A methionine in a loop of the target, a bacterial Ig-like domain-containing protein from a Gemmatimonadota bacterium, lay at the heart of the binding site, held between the two chains of an antibody Fv. All structures and binding changes described here were computed, not measured.

Target sequence: MIRRIFPIILLAACAASGESDLDPGLSLTTEPAVAAAGQSVTLSLNNQTAWPVGYNLCTSLLERESGGNWEPVREDRICTMELRMLAPEADTQEQLELPTTLEPGTYRFSANVEDRGSIEQISSEPFEVR

Starting Fv: VH: EVQLQESGPSLVKPSQTLSLTCSVTGDSITFDFLSWIRKFPGNKLEYMGYILSDGSTFYHPSLKSRISITRDTSKNQYYLQLNSVTTEDTATYYCASGFLKVWGAGTTVTVSS VL: DIVLTQSPATLSVTPGDSVSLSCRASQSIDKNLHWYQQKSHESPRLLIKYASILESGIPSRFSGSGSGTDFTLSINSVETEDFGMYFCQQSYGQLITFGGGTKLEIK

Predicted starting complex, target first:
Amino acid sequence: MIRRIFPIILLAACAASGESDLDPGLSLTTEPAVAAAGQSVTLSLNNQTAWPVGYNLCTSLLERESGGNWEPVREDRICTMELRMLAPEADTQEQLELPTTLEPGTYRFSANVEDRGSIEQISSEPFEVR
Amino acid sequence: EVQLQESGPSLVKPSQTLSLTCSVTGDSITFDFLSWIRKFPGNKLEYMGYILSDGSTFYHPSLKSRISITRDTSKNQYYLQLNSVTTEDTATYYCASGFLKVWGAGTTVTVSS
Amino acid sequence: DIVLTQSPATLSVTPGDSVSLSCRASQSIDKNLHWYQQKSHESPRLLIKYASILESGIPSRFSGSGSGTDFTLSINSVETEDFGMYFCQQSYGQLITFGGGTKLEIK
């Protein structure tokens, strides 16, 4: 798995698109774009590649933007280690509840996907918590 | 490419605490799960538990009272602690990640007087 | 706990034979069944994920099938490097469990 390592001098806050080192046919999105603490959000994975990908959206990492960095948020979600496979040209979604203690700010989800033997990280576009 | 390597004592006395380290090297990683698994004599595999990127943990119910999985992200290291061991804890211990695709080489621990 | 029962415990074959290994789950696990090979002094090696998807780099003589409770790993024309232990593993339940293993050995 190749992870992006950000230097101390950070990229602009808008750098968190679904475009990654993965094939451009994988995308991770969230709805709604503006949410409240404790609200459920829908996390969607879309696979427009030619290959099945492995995933588990429950284990996706919620991150908060701070000073141009993305910092993990402790969520205490209970997940199985279920490996699910997403066929080519398919999508899947999961409702994830945001922590009730979540501070206002800019957030994203990052998920690990297994693509043709490699584990790749994909991030959603940012969303706001108010 | 991610590589995992377990380290720790090969011999531990009954009633003591077994402490193991999983060191992560290679490509930069963030896995949803870092898991500990052990293989007993006789080729029985047991999933012990995991730690997630946010620090939350899950443990095998039979181990829950005596197991701890922790991490130090600044060192890229993950730790297994198993208290009050008995000879039944003799096993080869593995760390694994990536939906149990990437495994360490394993470290054999004997619990004996 | 979800119990995985593998059979046979030992399978003795000559290179070139085709074989099938069985894994049966104590409850439906959909397709959340994965197959591993483990040779002496090595870590487990993932062969088949999600019942039937061949892991990258694994020879095409390996295949998997099944859904629900009954799963099969097939090896078409066994080669000498295929001898060793084979484990099934489920990730459907909150607790991951493994089967007891099938030893594939030379006749």

Numbering is sequential along each chain rather than by an antibody scheme, and binder residues are marked VH or VL. The methionine, target M81, rested against VH F33, Y47 and Y50 and VL I96. On one side of it, CDR-H2 hydrogen-bonded to the backbone of target E75, D76 and C79; on the other, VL met target E82 and L83. Each variant was compared with the reference, the best design up to that point, initially the starting Fv.

## VH T30D

In CDR-H1, VH T30 hydrogen-bonded through its backbone to target N112. Substituting aspartate left the modelled interaction about the same, and the mutation was not kept. The aspartate found no lasting partner, while VH K101 gained a salt bridge with target E114, so loss and gain may have balanced.

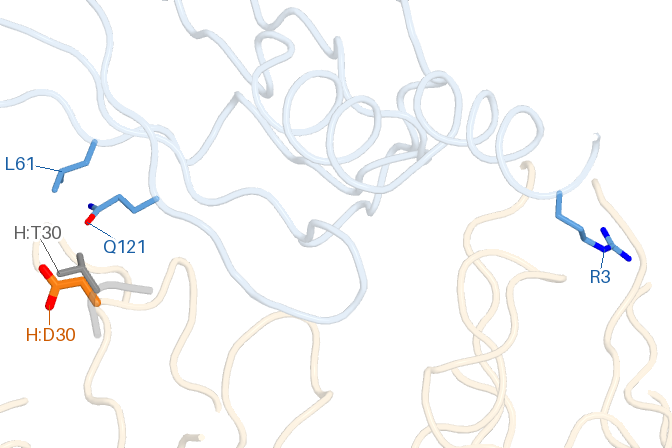
VH T30D is shown with target R3, L61 and Q121, with the old side chain in gray, the new one in orange and target residues in blue. Dashes in these pictures mark polar contacts in a single prediction; only those that persist from model to model count as bonds in the text.

## VH S28E

VH S28, also in CDR-H1, had no persistent contact with the target. The glutamate variant was predicted to bind about as well as the reference, which stayed in place. The longer side chain made no stable contact either, probably leaving its charge in solvent.

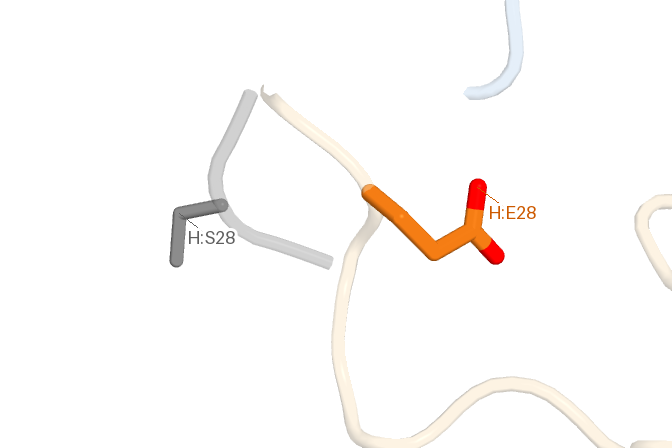
VH S28E is shown with the old binder laid onto the new pose and no target residue close enough to draw.

## VH D32P

VH D32 in CDR-H1 hydrogen-bonded to target T59 and lay against both T59 and N112. Proline here was predicted to be damaging and was dropped. The variant could not be placed reliably on the target, but proline lacks a hydrogen-bonding side chain and restricts the backbone, and either property could have mattered.

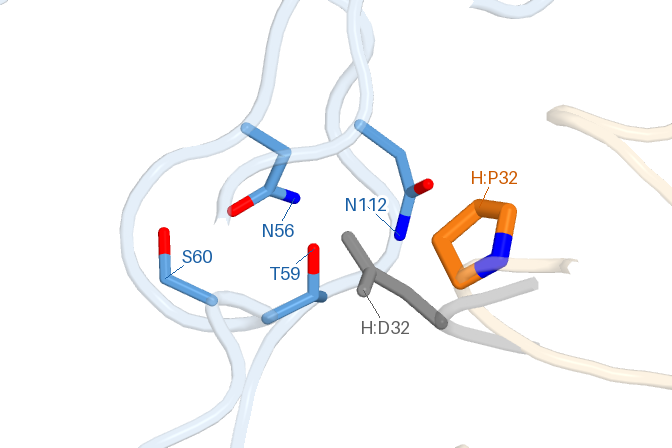
VH D32P is shown with target N56, T59, S60 and N112.

## VH F99Y

The ring of VH F99 in CDR-H3 sat among target Y55, N56, L83 and I119. With tyrosine, the modelled interaction got stronger, and this variant became the reference.

The new ring contacted target N56, M81 and L83. Elsewhere, hydrogen bonds appeared from the VH G55 backbone to target R74, from VH S56 to the target D76 backbone, and from VL S91 to the target M81 backbone. VH Y50 and S53 lost their packing against target M81 and L61, respectively. The added hydroxyl may have reseated the ring and allowed a better polar fit across the site.

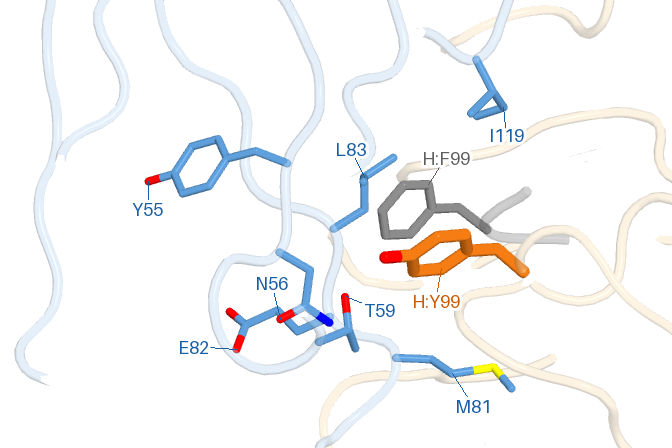
VH F99Y is shown with target Y55, N56, T59, M81, E82, L83 and I119.

## VH L52D

VH L52 in CDR-H2 only grazed target R77 and C79. Aspartate was predicted to destabilize the complex greatly, so leucine stayed. No dependable binding geometry emerged. A nearby arginine can make an acid look attractive, but partly burying a charge may have cost more than any pairing could repay.

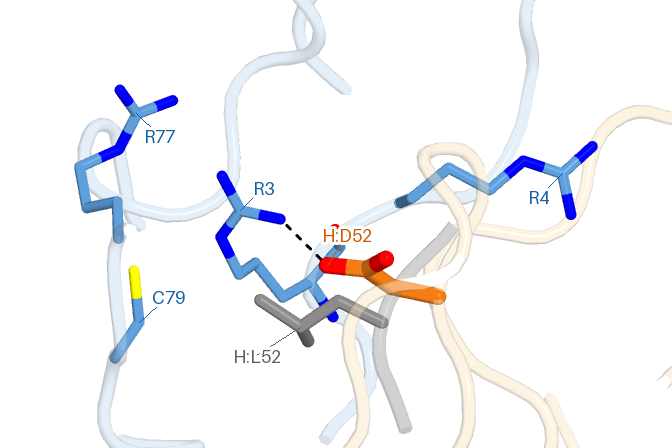
VH L52D is shown with target R3, R4, R77 and C79.

## VH S56W

Further along CDR-H2, VH S56 rested on target D76 and hydrogen-bonded to its backbone. The tryptophan variant was far inferior by the score and was discarded. Its placement was uncertain, but a bulky ring probably could not replace a small hydroxyl-bearing side chain so close to the target's main chain.

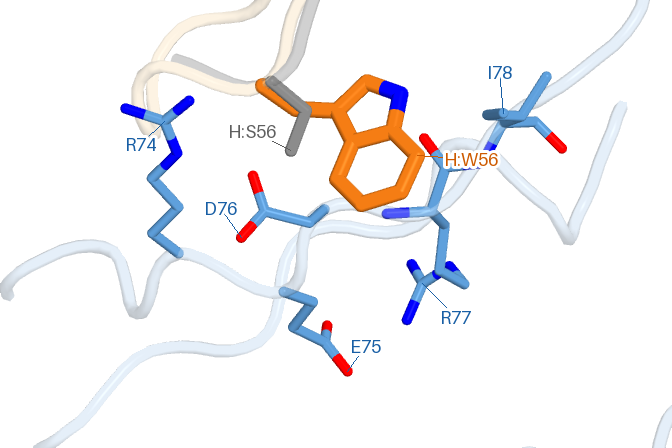
VH S56W is shown laid onto the earlier design's pose, with target R74, E75, D76, R77 and I78.

## VL N32Y

VL N32 in CDR-L1 lay against target E82 and hydrogen-bonded to it. With tyrosine there, the Fv was predicted to bind far worse, and the reference was unchanged. The new contacts could not be established. Tyrosine can also donate a hydrogen bond, but it was likely too long for the space that asparagine occupied.

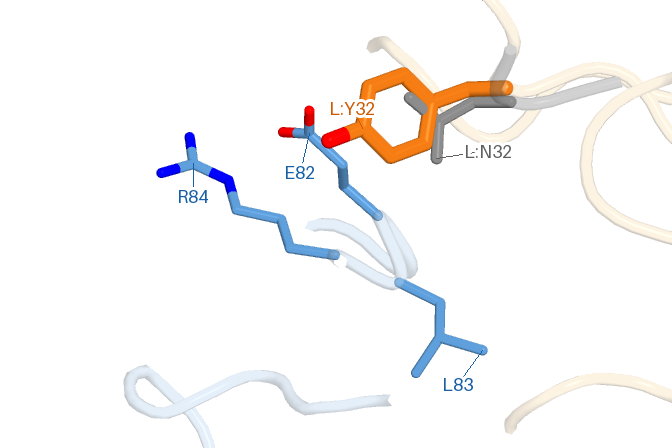
VL N32Y is shown laid onto the earlier design's pose, with target E82, L83 and R84.

## VL Y92K

VL Y92 in CDR-L3 made only glancing contact with target T80 and E82. Lysine was predicted to be advantageous and joined VH F99Y in the reference.

It formed a salt bridge with target E82. VH Y99 also gained a hydrogen bond to target N56, while VL Y50 lost its packing against target M85. The likely benefit was that an underused ring gave way to a flexible, positive side chain able to reach the glutamate.

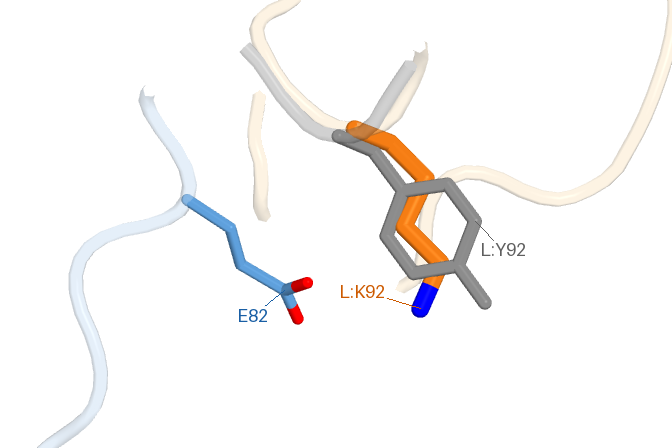
VL Y92K is shown with target E82.

## VH I29T

VH I29 in CDR-H1 had no regular partner on the target. Replacing it with threonine made the modelled interaction weaker, so the reference stood. Threonine likewise made no lasting contact, and the hydrogen bond between VH Y99 and target N56 disappeared. The effect was presumably indirect, perhaps through the way the isoleucine supported its loop.

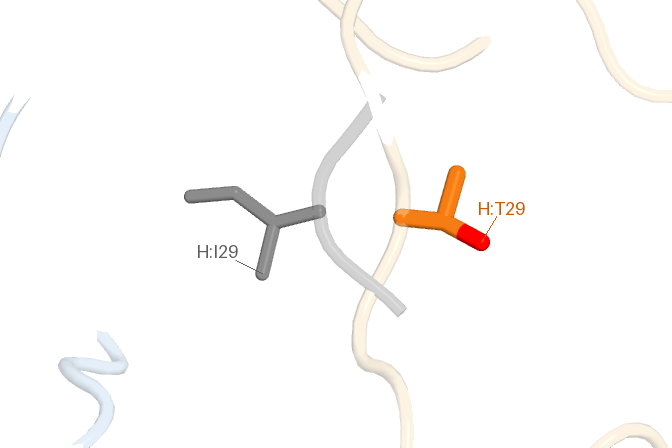
VH I29T is shown with no target residue close enough to draw.

## VH S56A/Y99F and VL K92Y

This variant put alanine at VH 56 and restored two starting residues. In the reference, VH S56 bonded to the target D76 backbone, VH Y99 bonded to target N56 and touched M81, and VL K92 paired with target E82. The combination was predicted to be severely damaging and was not adopted.

The Fv shifted on the target. VH A56 still touched target D76, VH F99 regained its original neighbors, and VL Y92 brushed target T80, but their predecessors' polar links were gone. Gains elsewhere, including VH Y50 against target M81, apparently did not compensate. The cost cannot be assigned to any single mutation, although it agreed with the earlier results at VH 99 and VL 92.

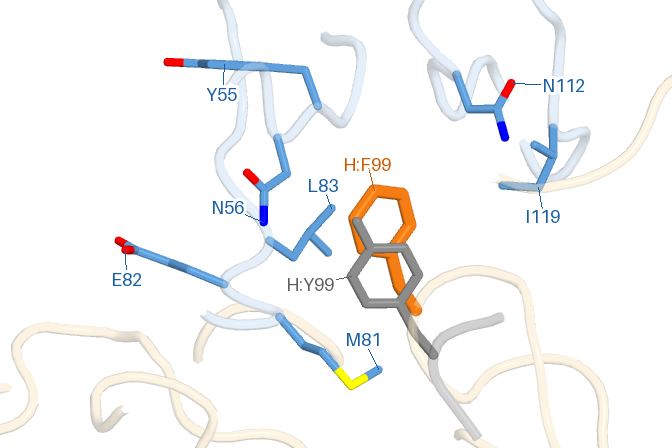
VH Y99F is shown with target Y55, N56, M81, E82, L83, N112 and I119.

## VH T30K

In the current reference, VH T30 only skimmed target N112. Lysine was predicted to be tolerated without clear benefit, and the reference did not change. It formed no sustained contact. As with aspartate earlier, this suggested that the side chain here contributed little.

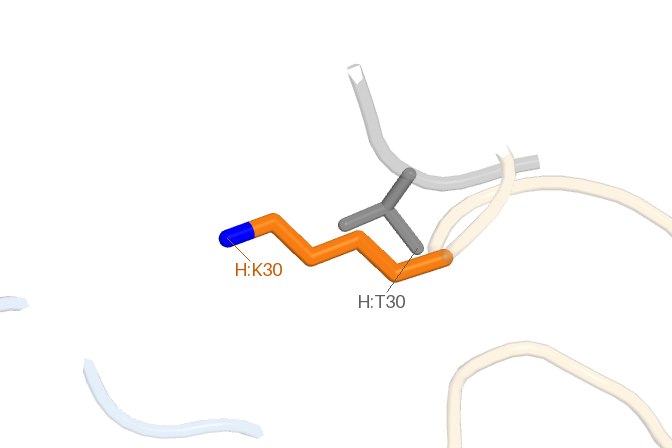
VH T30K is shown with no target residue near enough to include.

## VH I29T/T30K/D54S

Two previously tested CDR-H1 mutations were combined with one in CDR-H2. Beforehand, VH I29 had no stable target contact, VH T30 brushed target N112, and VH D54 lay against target R74 while bonding to the E75 backbone. The variant was far superior by the score and became the reference, with all three mutations carried forward.

The VH T29 backbone now hydrogen-bonded to target N112, VH K30 grazed target N112 and I119, and VH S54 made a backbone-to-backbone hydrogen bond with target E75. VH D32 regained its bond to target T59, and VH L52 settled against target T59 and C79. Packing was lost between VH F33 and target C79, and between VL Q94 and target I78.

Alone, VH I29T had been unfavorable and VH T30K neutral. It is tempting to credit VH D54S, but it was never tested separately. The mutations may have worked together to seat both loops more closely.

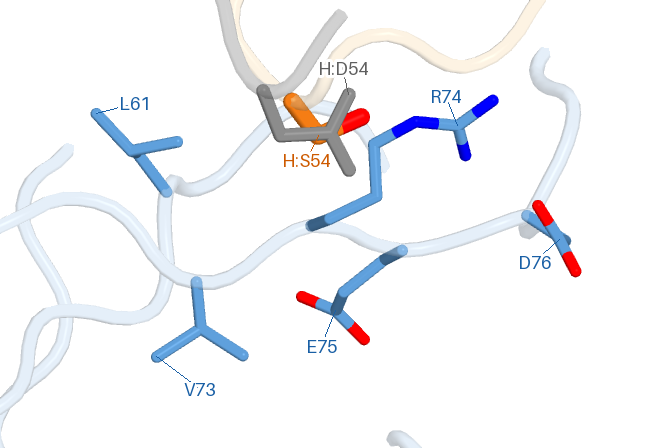
VH D54S is shown with target L61, V73, R74, E75 and D76.

## VH S54N

VH S54 was linked to target E75 through their backbones. Asparagine made the modelled interaction much weaker, and serine was retained.

The asparagine leaned on target L61 instead. VH S56 switched its hydrogen bond from the backbone of target D76 to that of E75, and the bonds from VH T29 to target N112 and VH Y99 to target N56 were lost. The larger side chain may have pushed CDR-H2 out of register, disturbing the other loops.

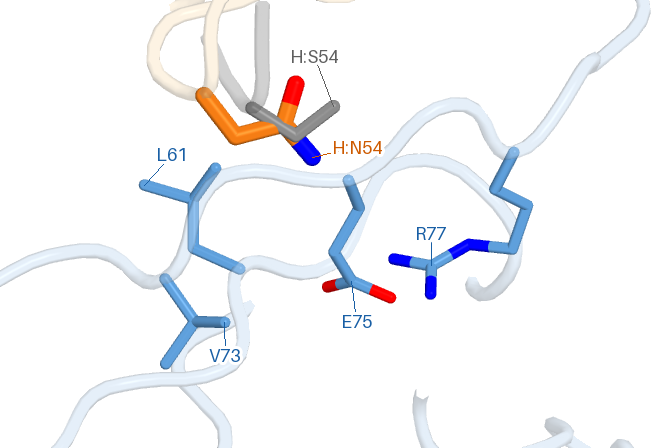
VH S54N is shown with target L61, V73, E75 and R77.

## VH Y50A

VH Y50 in CDR-H2 hydrogen-bonded to the backbone of target C79. The alanine variant was predicted to bind worse and was set aside. Alanine made no lasting contact, and VH L52 lost its packing against target T59, although VH F33 gained contact with target C79. Tyrosine's length was probably needed to deliver a hydroxyl to that backbone.

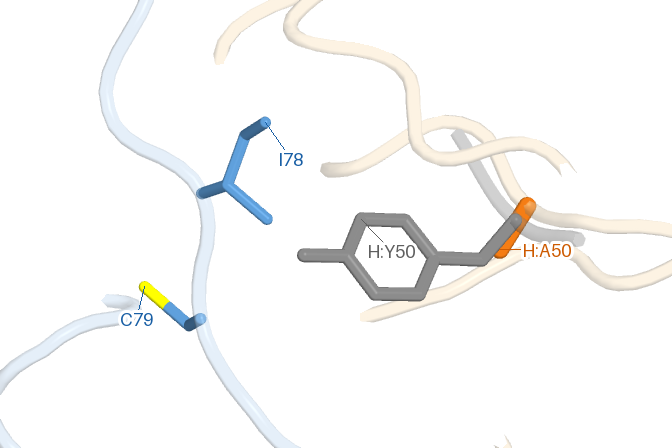
VH Y50A is shown with target I78 and C79.

## The final design and what the target favored

The best design carried VH I29T/T30K/D54S/F99Y and VL Y92K. It was predicted to bind far better than the starting Fv, with a confidently modelled interface.

Final Fv: VH: EVQLQESGPSLVKPSQTLSLTCSVTGDSTKFDFLSWIRKFPGNKLEYMGYILSSGSTFYHPSLKSRISITRDTSKNQYYLQLNSVTTEDTATYYCASGYLKVWGAGTTVTVSS VL: DIVLTQSPATLSVTPGDSVSLSCRASQSIDKNLHWYQQKSHESPRLLIKYASILESGIPSRFSGSGSGTDFTLSINSVETEDFGMYFCQQSKGQLITFGGGTKLEIK

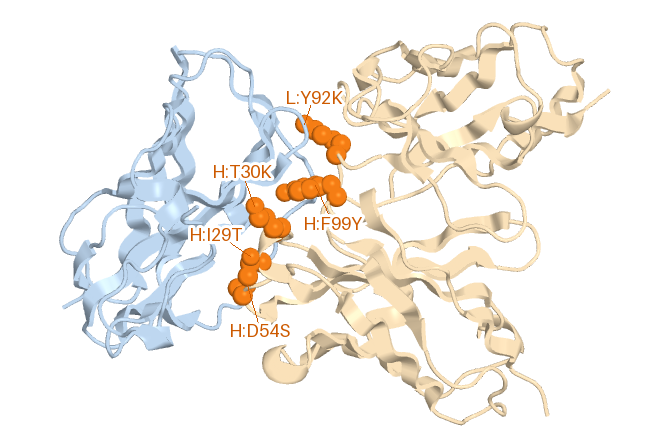
The final complex is shown with the target in pale blue, the binder in pale orange and side chains that differ from the start as orange spheres.

The predictions favored an aromatic and aliphatic enclosure for target M81, supplied by VH F33, Y47, Y99 and L100 and VL I96. At VH 99, tyrosine was preferred to phenylalanine and could also bond to target N56. Target E82 was best served by a compact hydrogen-bond donor, VL N32, and a positive partner, VL K92, while VL K49 paired with target E114.

Along the target loop from E75 to C79, the predictions favored backbone recognition by small serines at VH 54 and 56 and a tyrosine at VH 50. Nonpolar VH L52 and hydrogen-bonding VH D32 covered target T59. Adding charge at VH 28 or 30 alone made little difference, and VH T29 was favored only alongside VH K30 and S54. The changes to avoid, by these predictions, were large rings at VH 56 or VL 32, aspartate at VH 52, asparagine at VH 54, proline at VH 32 and truncation of VH Y50.